# Nanobody edits against a Death-on-curing family protein

The target is a Death-on-curing family protein from Glycomycetaceae.

Target sequence: MTKYLDIRDLTHIASRLLDCDEPPVRDWGMLESAAMRPRATVFGTEAYPALHDKVAALIHSIARNRALVDGNKRLAFMAGYMMYGLNGYDLIPPSVDEGEAFIVGIARGDLEVPEIAATQSRWVRRQSL

Starting nanobody, numbered sequentially along the chain: EVQLQESGGGLVQAGGSLRLSCAASGSLSNIVRLGWYRQAPGKQREVVAVIRFSGSTKYVDSVKGRFTISRDNAKNTVYLQMNSLKPEDTAVYYCNVESPYGGLRSEWGKGTLVTVSS

Computed backbone of the complex, before any changes:
């Protein structure tokens, strides 16, 4: 059974990343929308059935919705990392440059969910420790 | 790129304690995973303890209940508290990290030698 992040989780992650008690949320509705996207259904069928698709949808929504004043790309990556972690995986890009290019490309609109999921599937590792 | 420096090793008798430090050249707030590793003479480097961004910690079975990994973000430092030390814990200890945008690990440092005498 897939484990999901909710808006409280995203708020906590943002607080940790930005070292503040209250992250600079510009639009709470957009943040909630991003948190809910992995669970989305279309005519009773999951829009994102596989774990990689669910995490890709989360990262895409956070990076594109830009619900924070600052730190949306960092939140997008870390939320994806945390969601994989809840499900027994570590998301490990092969280099800093590749990981950064990935998130920047998503934020710019260069990548859609299927492409994001494919990249992530190559970078995840099952947690051993 | 974050550079790391290990310290706190030394010679201690079995049953003793040591606290290792991993001081970072920059902020650890974006580090997704940090681990302590050790390499005994003639053996491969192995992971000992891991702390993740979530605060989750995991340990190899041989050190569970004796070693504790922790982090202090204000000091950009990660610790390994080693209690009830055994001669089998004798090794050079290393730390390494993974950043939020990549699997980039820092280059391995010189490590810090822990020698546990019987």
């Amino acid at each position: 059974m897939t484990k999901y992040l909710d808006i409280r989780d995203l708020t906590h992650i943002a607080s940790r990343l930005l070292d503040c008690d209250e992250p600079p949320v510009r639009d709470w509705g957009m943040l909630e929308s991003a948190a809910m996207r992995p669970r989305a259904t279309v005519f009773g069928t999951e829009a994102y059935p596989a774990l990689h698709d669910k995490v890709a949808a989360l990262i895409h929504s956070i990076a594109r919705n830009r619900a924070l004043v600052d730190g949306n790309k960092r939140l997008a990556f870390m939320a994806g990392y945390m969601m994989y972690g809840l499900n027994g995986y570590d998301l490990i890009p092969p280099s800093v440059d590749e990981g950064e290019a990935f998130i920047v490309g998503i934020a710019r609109g260069d990548l859609e969910v299927p492409e994001i999921a494919a990249t992530q599937s190559r970078w995840v590792r099952r947690q051993s420790l | 790129e974050v550079q790391l420096q290990e310290s706190g090793g030394g010679l201690v008798q079995a049953g003793g304690s040591l606290r290792l430090s991993c001081a970072a050249s920059g902020s650890l707030s974006n580090i997704v995973r940090l681990g302590w590793y050790r390499q005994a003479p003639g053996k491969q480097r192995e992971v000992v303890a891991v702390i993740r961004f979530s605060g989750s910690t995991k340990y190899v079975d041989s050190v569970k209940g004796r070693f504790t990994i922790s982090r202090d973000n204000a000091k950009n430092t990660v610790y390994l508290q080693m209690n009830s030390l055994k001669p089998e814990d004798t090794a050079v200890y290393y730390c390494n990290v993974e950043s939020p945008y990549g699997g980039l690990r820092s280059e391995w440092g010189k490590g810090t030698l822990v020698t546990v005498s019987s």

All structures and binding effects described here are computed predictions rather than experimental measurements.

## F53D

F53D, in the binder's CDR2, is predicted to weaken binding greatly. F53 lies against target I13, R16, L17, M78 and M82, with a backbone hydrogen bond to R16. The mutant cannot be placed reliably on the target, probably because a small, charged aspartate suits this largely hydrophobic patch poorly. The starting design remains the baseline.

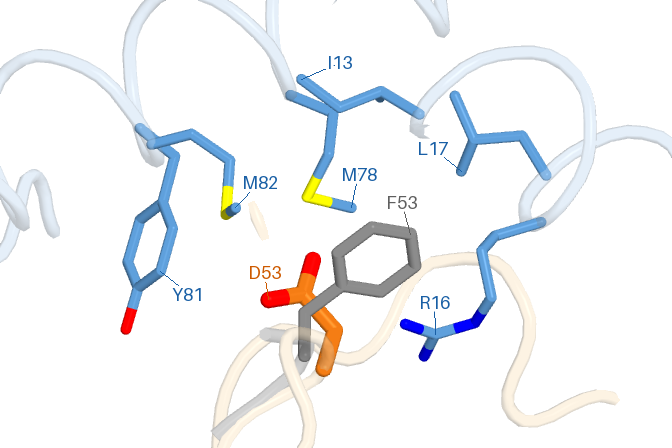
F53D overlaid on the earlier design's pose, with the old side chain gray, the new one orange, and target I13, R16, L17, M78, Y81 and M82 blue. Here and below, any dashes link polar atoms that lie close in one sampled model; a bond that most other predictions lack is treated as absent in the text.

## Y101F

Y101F, in CDR3, leaves predicted binding about the same. Both rings contact target F77, G99, E100 and I103. Phenylalanine also reaches target V96, and the backbone hydrogen bond shifts from G99 to V96. The hydroxyl appears to add little in this background, and the baseline keeps Y101.

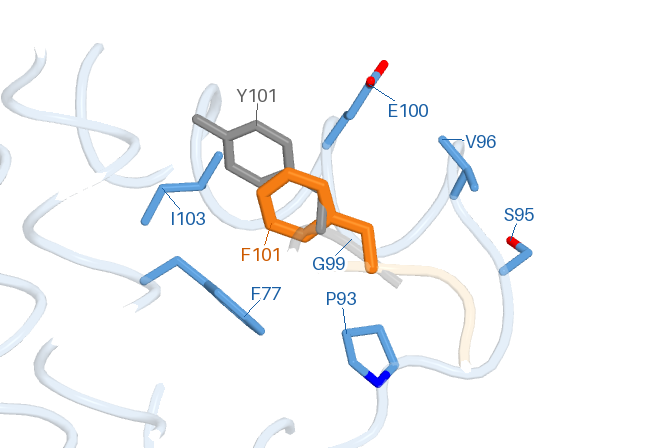
Y101F with target F77, P93, S95, V96, G99, E100 and I103.

## L104E

The CDR3 edit L104E is predicted to strengthen binding and enters the baseline. Neither residue touches the target consistently in this comparison, so the contacts do not explain the gain. Glutamate may simply suit an exposed loop position better than leucine.

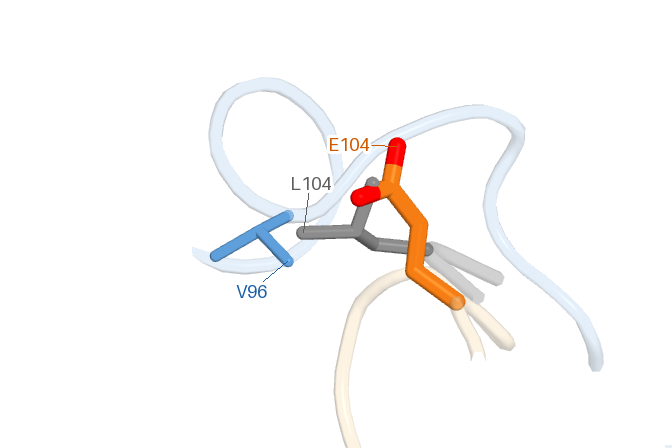
L104E with target V96.

## Y101L

Against the new baseline, Y101L is predicted to weaken binding and is dropped. Binder Y101 now rests against target F77, V96, G99, E100 and I103, whereas leucine misses V96 and I103. The smaller aliphatic side chain seems unable to span the surface that tyrosine covers.

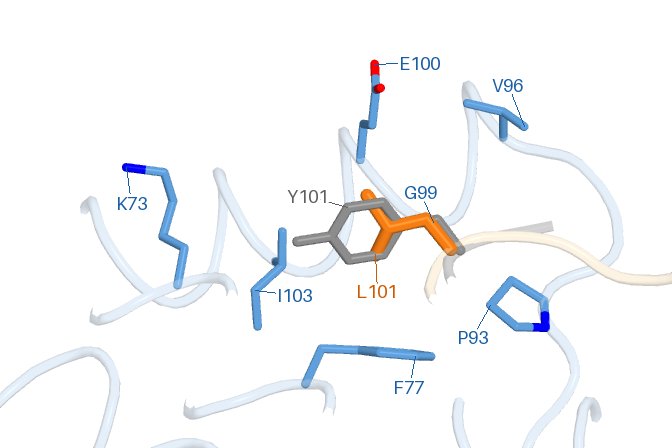
Y101L with target K73, F77, P93, V96, G99, E100 and I103.

## G102V

Predicted binding weakens with G102V in CDR3, so glycine stays. G102 only grazes target I92, P93, S95 and V96, while valine packs against S95 and V96. The added contact may be outweighed by the loss of glycine's backbone freedom.

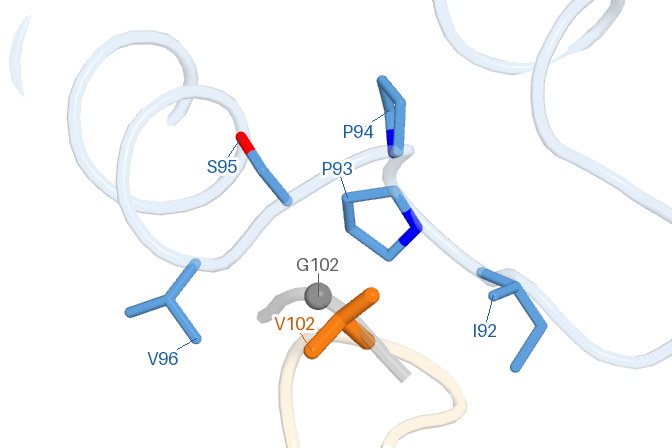
G102V with target I92, P93, P94, S95 and V96.

## N30Y

N30Y, in CDR1, is predicted to weaken binding and is not kept. Asparagine makes only marginal contact with target L17, R74 and M78. Tyrosine settles against L17 and R74 and hydrogen-bonds to R74. These apparently favorable contacts leave the loss unexplained.

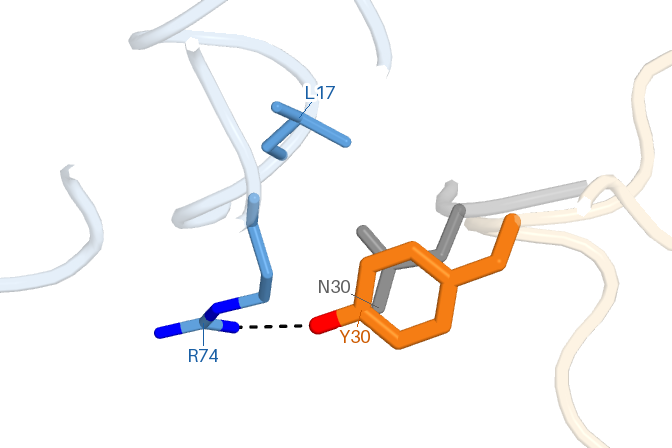
N30Y with target L17 and R74.

## V32I

The CDR1 mutant V32I is predicted to bind more weakly, and the baseline retains valine. Both residues contact target M78 and Y81, and the mutant adds a backbone hydrogen bond to Y81. The contacts show no obvious penalty, although space for the extra carbon may be limited.

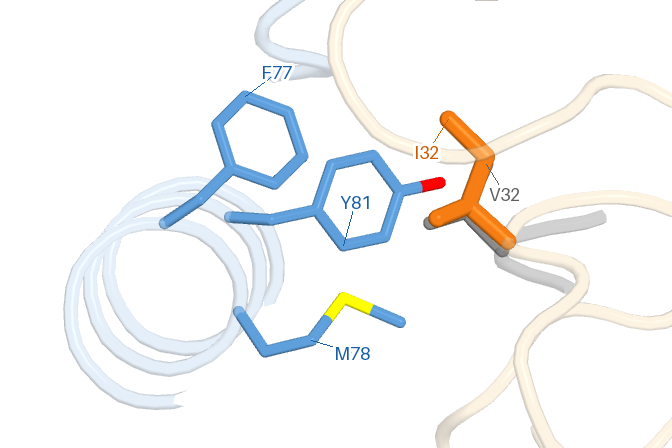
V32I with target F77, M78 and Y81.

## Y101N

Y101N is predicted to weaken binding and is discarded. Tyrosine covers target F77, V96, G99, E100 and I103, but asparagine retains only V96. Binder F53 also loses contact with target L17. A short polar amide is probably a poor substitute for a broad ring on this partly hydrophobic helical surface.

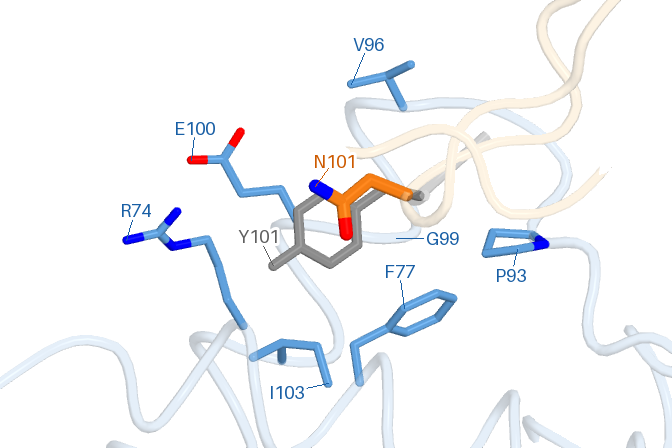
Y101N with target R74, F77, P93, V96, G99, E100 and I103.

## S54I

In CDR2, S54I weakens predicted binding, leaving the baseline unchanged. Serine touches target M82, and isoleucine extends the contact to target I13. The added packing does not account for the loss, but a bulky residue may fit poorly beside binder F53.

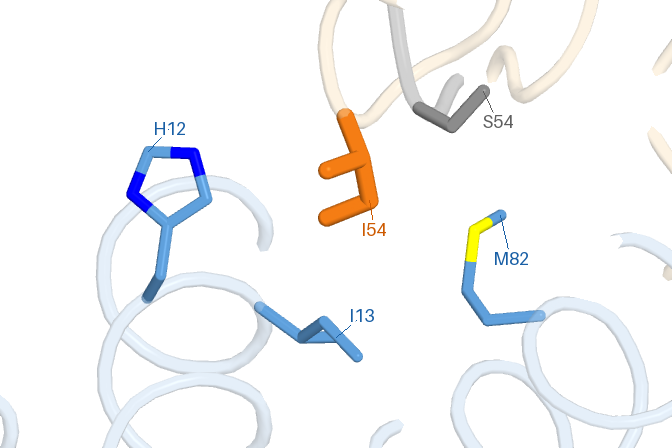
S54I with target H12, I13 and M82.

## R52L

The CDR2 edit R52L is predicted to weaken binding sharply, and arginine is retained. R52 forms a salt bridge with target D90, lies against target Q127 and hydrogen-bonds to the backbone of target L129. The mutant has no dependable bound arrangement. Leucine offers neither a charge nor side-chain hydrogen bonds, which suggests that these polar interactions help anchor the binder.

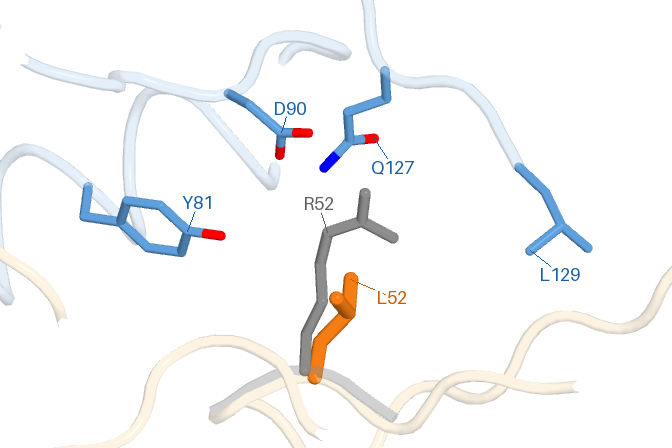
R52L with target Y81, D90, Q127 and L129.

## Y101F in the L104E background

Made on the baseline carrying L104E, Y101F is predicted to weaken binding and is not adopted. Phenylalanine keeps tyrosine's contacts with target F77, G99 and E100 but loses V96 and I103. The same edit is about neutral in the starting design, so the value of the hydroxyl may depend on how the surrounding loop sits.

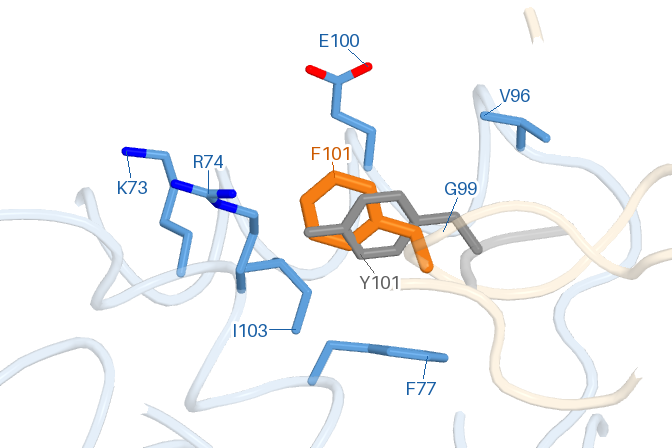
Y101F with target K73, R74, F77, V96, G99, E100 and I103.

## F53Y

Weaker binding is predicted for F53Y, so phenylalanine remains. Tyrosine preserves the backbone hydrogen bond to target R16 and the packing against R16, M78 and M82, but no longer reaches I13 or L17. Its hydroxyl may keep the ring from seating fully in this nonpolar patch.

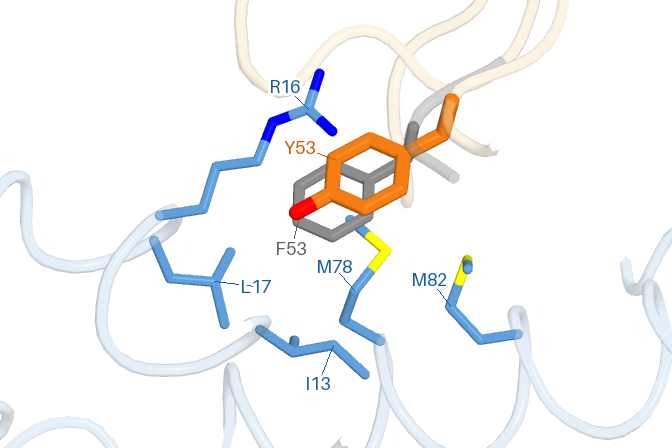
F53Y with target I13, R16, L17, M78 and M82.

## S99D

S99D, in CDR3, is predicted to weaken binding and is set aside. Serine and aspartate both merely brush target V96, so the contacts offer no explanation. Taken with L104E, this suggests that the effect of negative charge in CDR3 depends on its position.

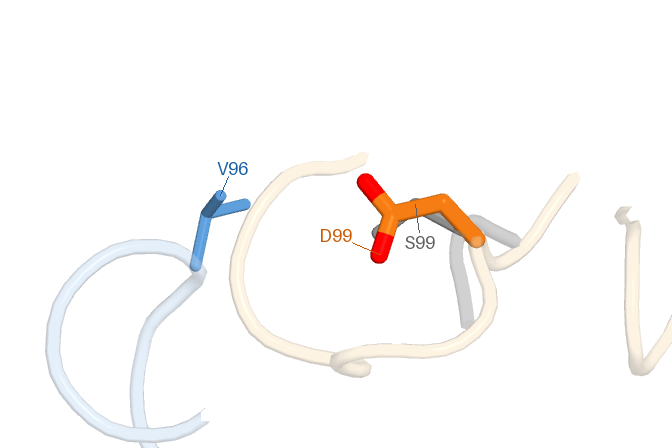
S99D with target V96.

## S54R

Predicted binding weakens greatly with S54R, and the baseline keeps serine. Arginine maintains the contact with target M82 and gains a salt bridge to target D9, so the contacts alone do not explain the drop. As with isoleucine, the cost of accommodating a larger residue may exceed the benefit of a new interaction.

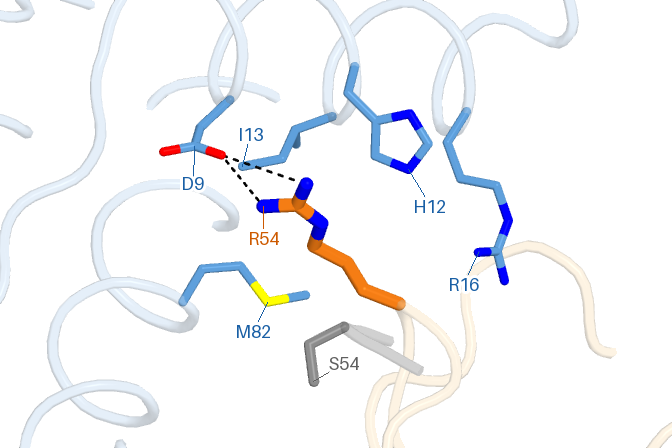
S54R with target D9, H12, I13, R16 and M82.

## V32T

V32T is predicted to strengthen binding and joins L104E in the baseline. Threonine contacts target M78 and Y81 just as valine does, leaving the source of the gain unclear. One reading, consistent with V32I, is that this CDR1 site suits a residue of valine's size and accommodates a hydroxyl better than extra bulk.

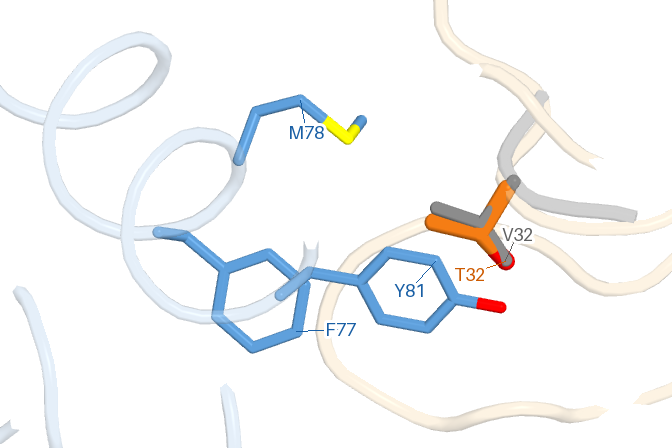
V32T with target F77, M78 and Y81.

## P100L

On the V32T/L104E baseline, the CDR3 edit P100L is predicted to strengthen binding and is kept. Although P100 touches target F77 in the starting design, it has no consistent contact in this baseline. Leucine packs against target R74, F77 and M78. Meanwhile, binder Y101 gains contact with target V96, and binder E104 loses the V96 contact it makes in this baseline. Leucine probably fills a hydrophobic surface that proline covers poorly, though freeing the backbone from proline's constraint may also contribute.

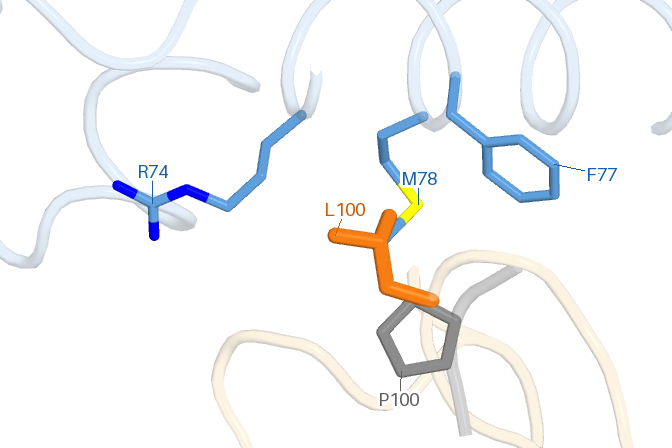
P100L with target R74, F77 and M78.

## V32T/P100L/L104E

The best design overall carries V32T/P100L/L104E. Together these edits are predicted to strengthen binding greatly over the starting nanobody, and the interface is modelled with confidence.

Final sequence: EVQLQESGGGLVQAGGSLRLSCAASGSLSNITRLGWYRQAPGKQREVVAVIRFSGSTKYVDSVKGRFTISRDNAKNTVYLQMNSLKPEDTAVYYCNVESLYGGERSEWGKGTLVTVSS

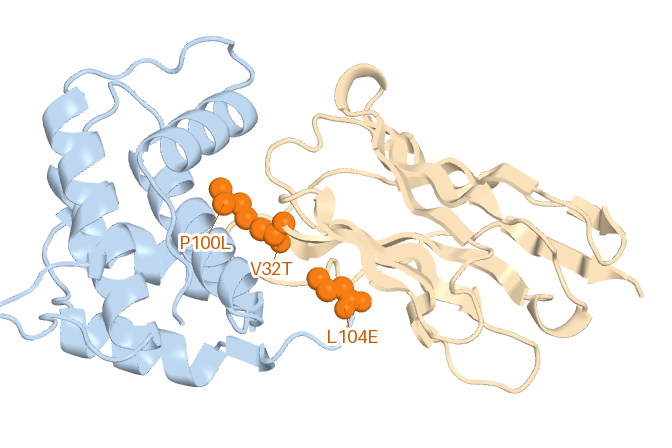
The whole final complex, with the target pale blue, the binder pale orange and the V32T/P100L/L104E side chains as orange spheres.

## What the predictions favor against this target

The predictions favor hydrophobic and aromatic side chains on the target's helices. Binder position 53 suits phenylalanine, which covers target I13, R16, L17, M78 and M82. Leucine at binder position 100 covers target R74, F77 and M78, and tyrosine at 101 spans target F77, V96, G99, E100 and I103. At binder position 32, a compact threonine is preferred against target M78 and Y81.

The apparent polar anchor is binder R52, whose long, positive side chain engages target D90 and the backbone of L129. Binder R33, V47, V50 and K58 also contact the target's C-terminal end in the final model, although no mutant tests them. Glutamate is favored over leucine at binder position 104, despite making no stable contact in that model.

The predictions argue most strongly against aspartate at binder position 53, leucine at 52 and arginine at 54. They also disfavor a hydroxyl on the ring at 53, smaller side chains at 101, aspartate at 99, and the bulkier residues tried at 30, 32, 54 and 102. Those bulkier residues add contacts yet weaken predicted binding, so a new contact is not by itself evidence of a better design.